Nanobody design against 4-hydroxybenzoyl-CoA thioesterase

The nanobody covers a surface of strands and a neighbouring C-terminal helix on its target, 4-hydroxybenzoyl-CoA thioesterase from Actinomycetota. All structures, and all verdicts on whether binding rises, falls or holds, are computed rather than measured.

Target sequence: MSYVHTLRVRYGECDMQRVVFNANYFAYCDDAVDTWTRFALADELKKAGTTTDLHAVGFDFMLKTTQLTWHSPVKFGDTLDMKCEVSRWGNSSFDVAINGVVNGDSRFDAVITYVSVDPVTQRPAPIPTIVKEALSQ

Starting nanobody: QVQLVESGGGLVQAEGSLRLSCLVSGDYDDNYAKGWYRQAPGKQREFVARIMGDGNTKYADSVRGRFTISKDNSKKTLYLQMGSLQPEDTAVYYCRLLAGRSYWGQGTQVTVSS

Numbering runs sequentially along each chain, without an antibody scheme. Every mutation is made in the template, meaning the best nanobody so far.

1. Problem: How would you describe the impact of Arg101His on binding? Solution: Negative, the prediction says. In CDR3, Arg101 rests against target Asp109, whereas the histidine design has no reliable pose. A shorter, mostly neutral ring may suit that acidic neighbour less well. The template stays.

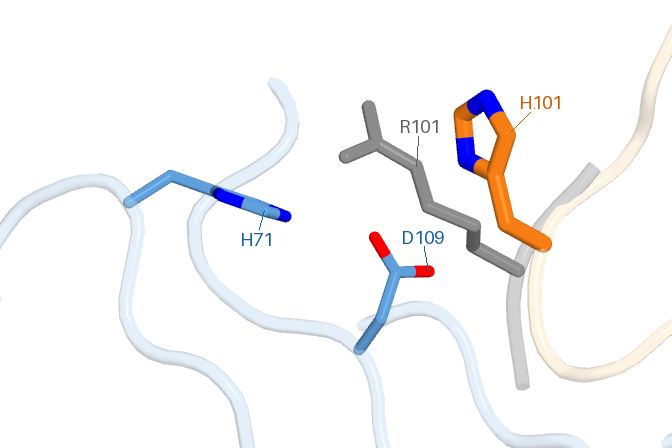
Arg101His near target His71 and Asp109, with the old side chain gray, the new one orange and target residues blue. These views use one predicted model apiece and draw its polar contacts as dashes; some don't hold up in repeat predictions, and the text doesn't count them.

2. Problem: With Arg50Phe, Leu98Ile and Gly100Ser, is binding tightened or loosened? Solution: Greatly loosened, as modelled, so all three are dropped. Leu98 in CDR3 lies against target Glu85, Ser87 and Ala97, while binder Arg50 and Gly100 only graze the surface. The new design cannot be placed with confidence, and no single mutation can be blamed.

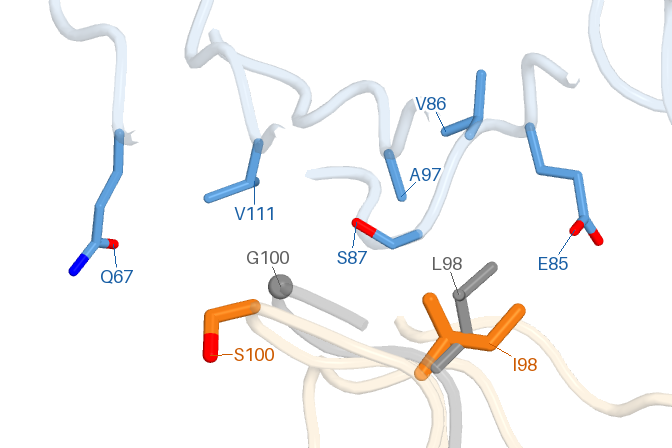
Leu98Ile and Gly100Ser laid onto the template's pose, near target Glu85, Ser87, Ala97 and Val111.

3. Problem: Do Tyr32Asn, Ala33Asn and Asp54Glu compromise binding relative to the template? Solution: No, they are a predicted improvement and carry forward. In CDR1, Asn32 trades tyrosine's packing against target Ser87 and Arg88 for a hydrogen bond to the Ser87 backbone. Binder Asn33 keeps alanine's packing and backbone pairing with Ser87, adding hydrogen bonds to target Glu85 and the Val86 backbone. Binder Asp29 now meets target Arg88, while position 54 in CDR2 loses its salt bridge to target Lys132. The new bonds along the strand plausibly outweigh that loss, though the mutations are not tested separately.

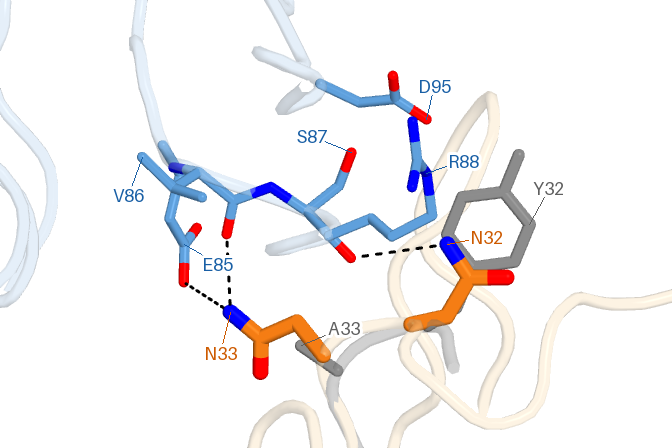
Ala33Asn and Tyr32Asn beside target Glu85, Val86, Ser87 and Arg88.

4. Problem: What impact does Leu98Phe have on binding? Solution: A strongly negative one is predicted, so leucine stays. Its contacts with target Glu85, Ser87 and Ala97 give way to an uncertain pose. The space there may be too tight for an aromatic ring.

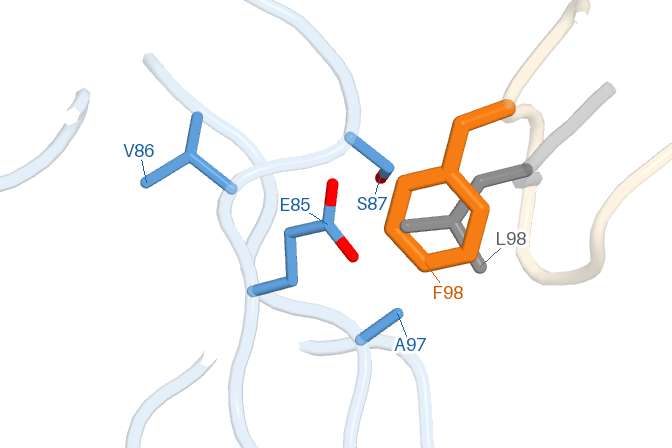
Leu98Phe beside target Glu85, Ser87 and Ala97.

5. Problem: Does Asn31Ile tighten or loosen binding? Solution: It is expected to loosen it greatly, and is discarded. Asn31 in CDR1 leans on target Arg88, but no dependable pose emerges with isoleucine. A branched, nonpolar side chain may fit this polar spot poorly.

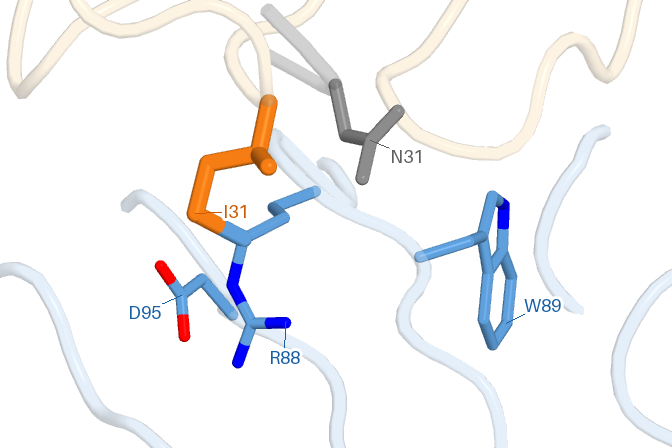
Asn31Ile near target Arg88, Trp89 and Asp95.

6. Problem: Does Lys58Ser compromise binding? Solution: No, predicted binding roughly matches the template, which is retained. Lys58 in CDR2 touches target Gln137 and hydrogen-bonds to its backbone. Serine bonds to the backbone of target Ser136 instead, apparently an even exchange.

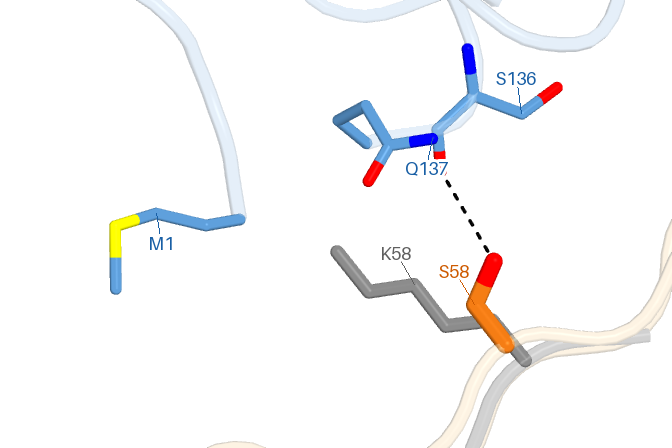
Lys58Ser near target Met1, Ser136 and Gln137.

7. Problem: How would you describe the impact of Asn33Ile, Arg50Tyr and Ala99Thr? Solution: Strongly negative, by prediction, and none is kept. In the template, Arg50 bonds to the backbone of target Ser136, and binder Ala99 makes only faint contact. The new pose is unresolved. Isoleucine cannot reproduce asparagine's side-chain bonds to target Glu85 and Val86, which is one possible cause.

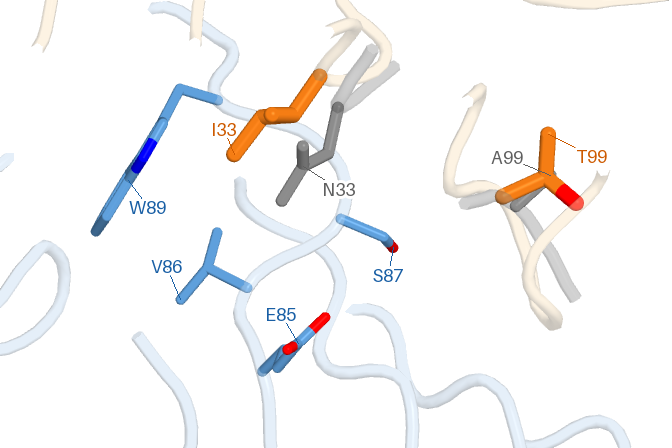
Asn33Ile and Ala99Thr near target Glu85, Val86 and Ser87.

8. Problem: With Asn31Tyr, is binding tightened or loosened? Solution: Loosened, as modelled, so asparagine stays. Tyrosine keeps the contact with target Arg88 and adds packing and backbone pairing with target Trp89. Binder Asp29 forms a salt bridge to Arg88, and binder Lys58 reaches target Met1. However, binder Arg50, Met52 and Arg101 lose their respective contacts with target Ser136, Val86 and Asp109. The ring may gain locally by shifting the wider interface.

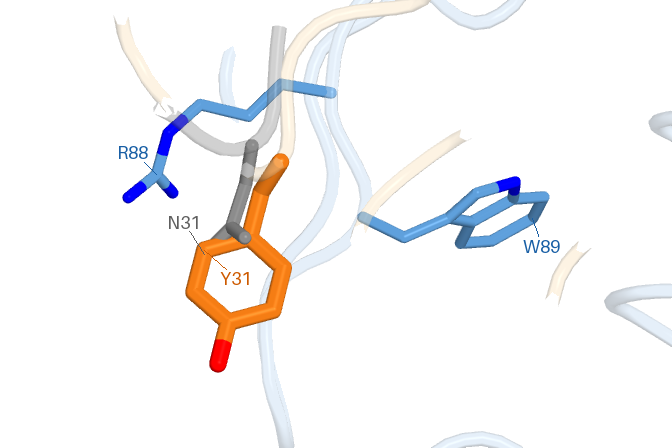
Asn31Tyr beside target Arg88 and Trp89.

9. Problem: Does Met52Tyr compromise binding? Solution: No, it improves predicted binding and joins the template. Like methionine, this CDR2 tyrosine lies against target Val86 and Trp89, but it also hydrogen-bonds to the Val86 backbone. A ring with a polar tip seems to suit a nonpolar patch bordered by exposed backbone.

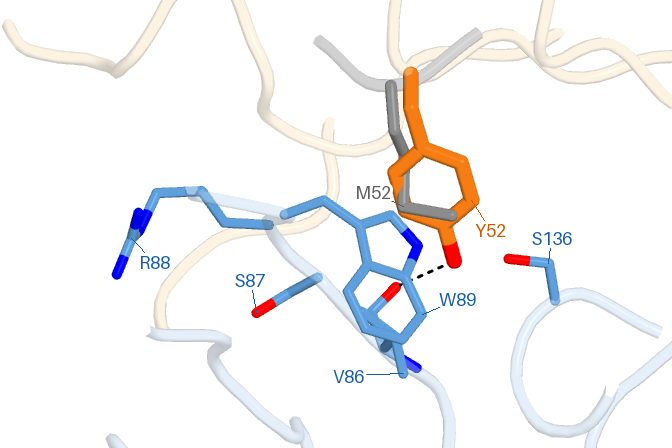
Met52Tyr near target Val86, Trp89 and Ser136.

10. Problem: How does Lys58Arg affect binding? Solution: Negatively, the prediction suggests, and the template stands. Arginine touches target Ser136 and Gln137 but lacks lysine's bond to the Gln137 backbone. Binder Tyr52 loses its bond to target Val86 while gaining contact with Ser136. Binder Asn31 meets target Arg88, and binder Arg50 pairs with target Glu85. These mixed changes do not clearly explain the decline.

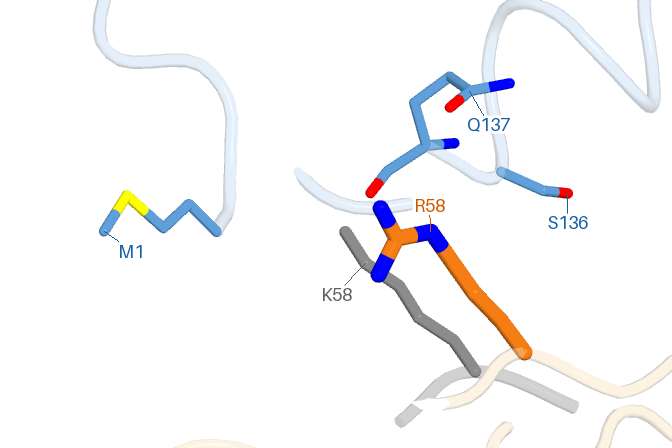
Lys58Arg near target Met1, Ser136 and Gln137.

11. Problem: Do Asn31Arg, Tyr52Arg and Arg96Trp tighten or loosen binding? Solution: They loosen it sharply in the model and are dropped. Binder Asn31 only brushes the target in this template, but the other mutations remove the ring against target Val86 and Trp89 and a CDR3 salt bridge to target Glu85. Either loss could matter, though there is no trustworthy pose to inspect.

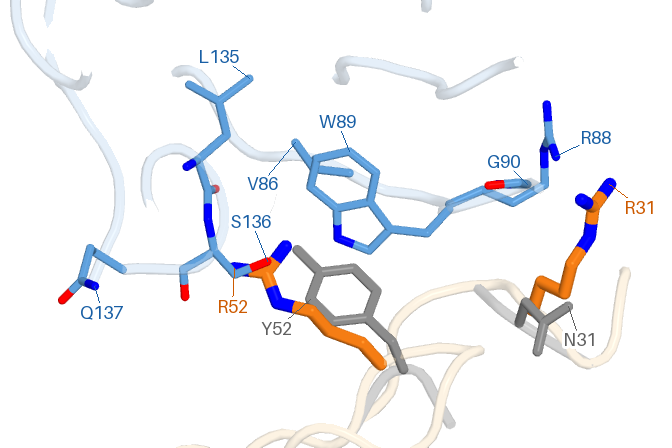
Tyr52Arg and Asn31Arg laid onto the template's pose, near target Val86, Arg88, Trp89 and Ser136.

12. Problem: Do Tyr52Phe, Gly100Tyr and Arg101Glu compromise binding? Solution: Yes, severely by prediction, so the template is unchanged. Phenylalanine lacks the hydroxyl for bonding to target Val86, tyrosine adds bulk where glycine skims the surface, and glutamate could repel target Asp109. With the pose undetermined, these remain possibilities.

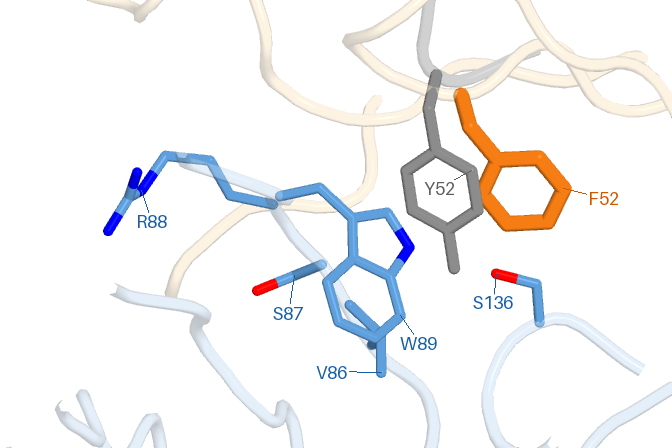
Tyr52Phe laid onto the template's pose, near target Val86, Trp89 and Ser136.

13. Problem: How would you describe the impact of Lys58Arg, Gly100Leu and Arg101Gly? Solution: Positive, as computed, and this design becomes the template. Where glycine hardly reached, Leu100 nestles against target Gln67, Asp109, Ala110 and Val111, while binder position 101 largely releases Asp109. Binder Arg58 leaves target Gln137, forming a salt bridge to target Glu133 and both packing and a hydrogen bond with Ser136. Binder Asn31, Arg50 and Tyr52 shift contacts as in design 10, while binder Asp29 loses target Arg88 and binder Asn32 loses its bond to target Ser87. Since Lys58Arg alone fares worse, the CDR3 pair probably drives the gain, perhaps through leucine's packing.

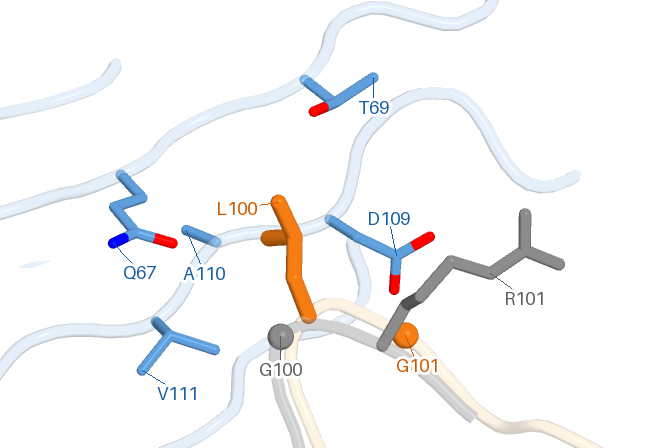
Gly100Leu and Arg101Gly near target Gln67, Asp109, Ala110 and Val111.

14. Problem: With Arg50Asp, Leu100Met and Gly101Ser, is binding tightened or loosened? Solution: Greatly loosened, the model indicates, and none is kept. Aspartate replaces a CDR2 salt bridge to target Glu85 with a like charge, a plausible source of repulsion. Methionine misses target Ala110, and serine stays marginal. Binder Asp29 and Asn32 regain their contacts, but binder Asn31, Asn33 and Tyr52 lose theirs with target Arg88, Glu85 and Val86, respectively.

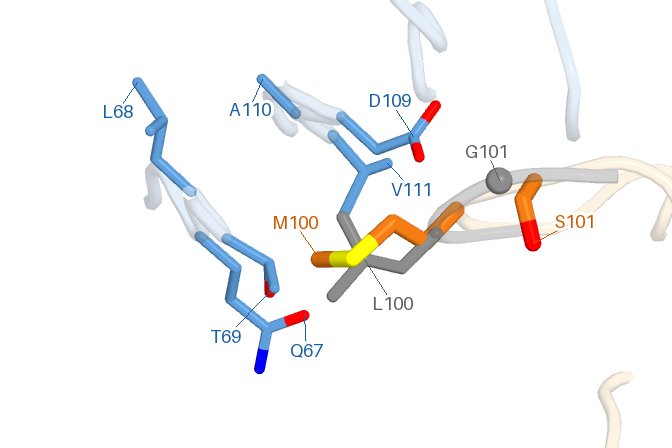
Leu100Met and Gly101Ser near target Gln67, Asp109, Ala110 and Val111.

15. Problem: Does Asn56Leu compromise binding? Solution: No, it is a predicted improvement and enters the template. This CDR2 position grazes target Ser136 as asparagine, and target Lys132 and Ser136 as leucine. Binder Asn32 recovers its bond to target Ser87, while binder Arg50 loses its salt bridge to target Glu85. The contacts leave this gain unexplained.

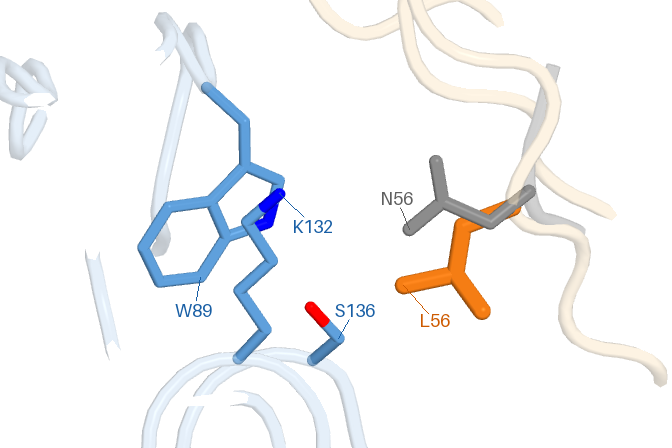
Asn56Leu near target Trp89, Lys132 and Ser136.

16. Problem: What impact do Leu56Tyr, Arg96Leu and Leu100Pro have? Solution: A strongly negative one is expected, so the template stays. Binder position 56 has little contact to lose, but Leu96 cannot form a salt bridge with target Glu85, and proline may distort CDR3 where leucine covers target Gln67 and Asp109 to Val111. No firm pose emerges, and the causes cannot be separated.

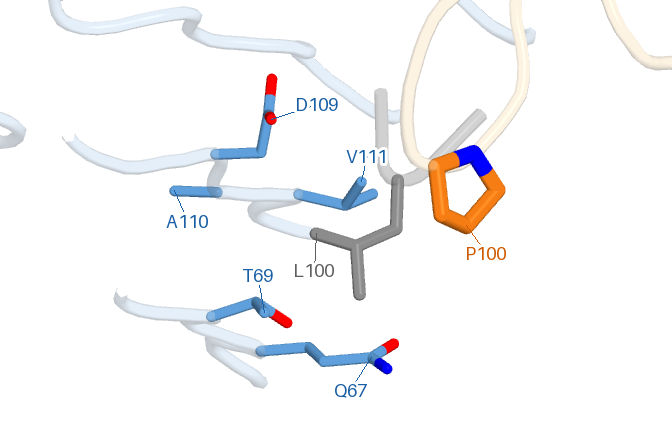
Leu100Pro near target Gln67, Asp109, Ala110 and Val111.

Design 15 is the best overall, with a confidently modelled interface and far better predicted binding than the start.

Final nanobody: QVQLVESGGGLVQAEGSLRLSCLVSGDYDDNNNKGWYRQAPGKQREFVARIYGEGLTRYADSVRGRFTISKDNSKKTLYLQMGSLQPEDTAVYYCRLLALGSYWGQGTQVTVSS

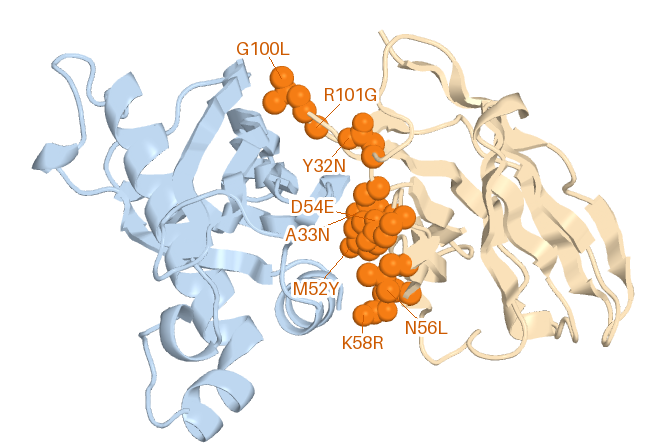
The final complex, with the target pale blue, the binder pale orange and side chains that differ from the start as orange spheres.

The predictions favor a binder that grips the target strand from Glu85 to Trp89. Small polar asparagines at binder positions 31 to 33 supply packing and hydrogen bonds, Tyr52 supplies an aromatic ring, Arg96 a positive charge and Leu98 a compact nonpolar side chain. Around this core, the favored design has Leu100 on the neighbouring strands, followed by Gly101, with Arg50 and Arg58 bonding to the target's C-terminal backbone and Leu56 nearby.

The predictions disfavor isoleucine or tyrosine at binder position 31, phenylalanine at 98, histidine at 101, and Lys58Arg on its own. Combined mutations also suggest avoiding negative charge near target Glu85, proline at binder position 100, and the loss of binder Asn33 or Arg96.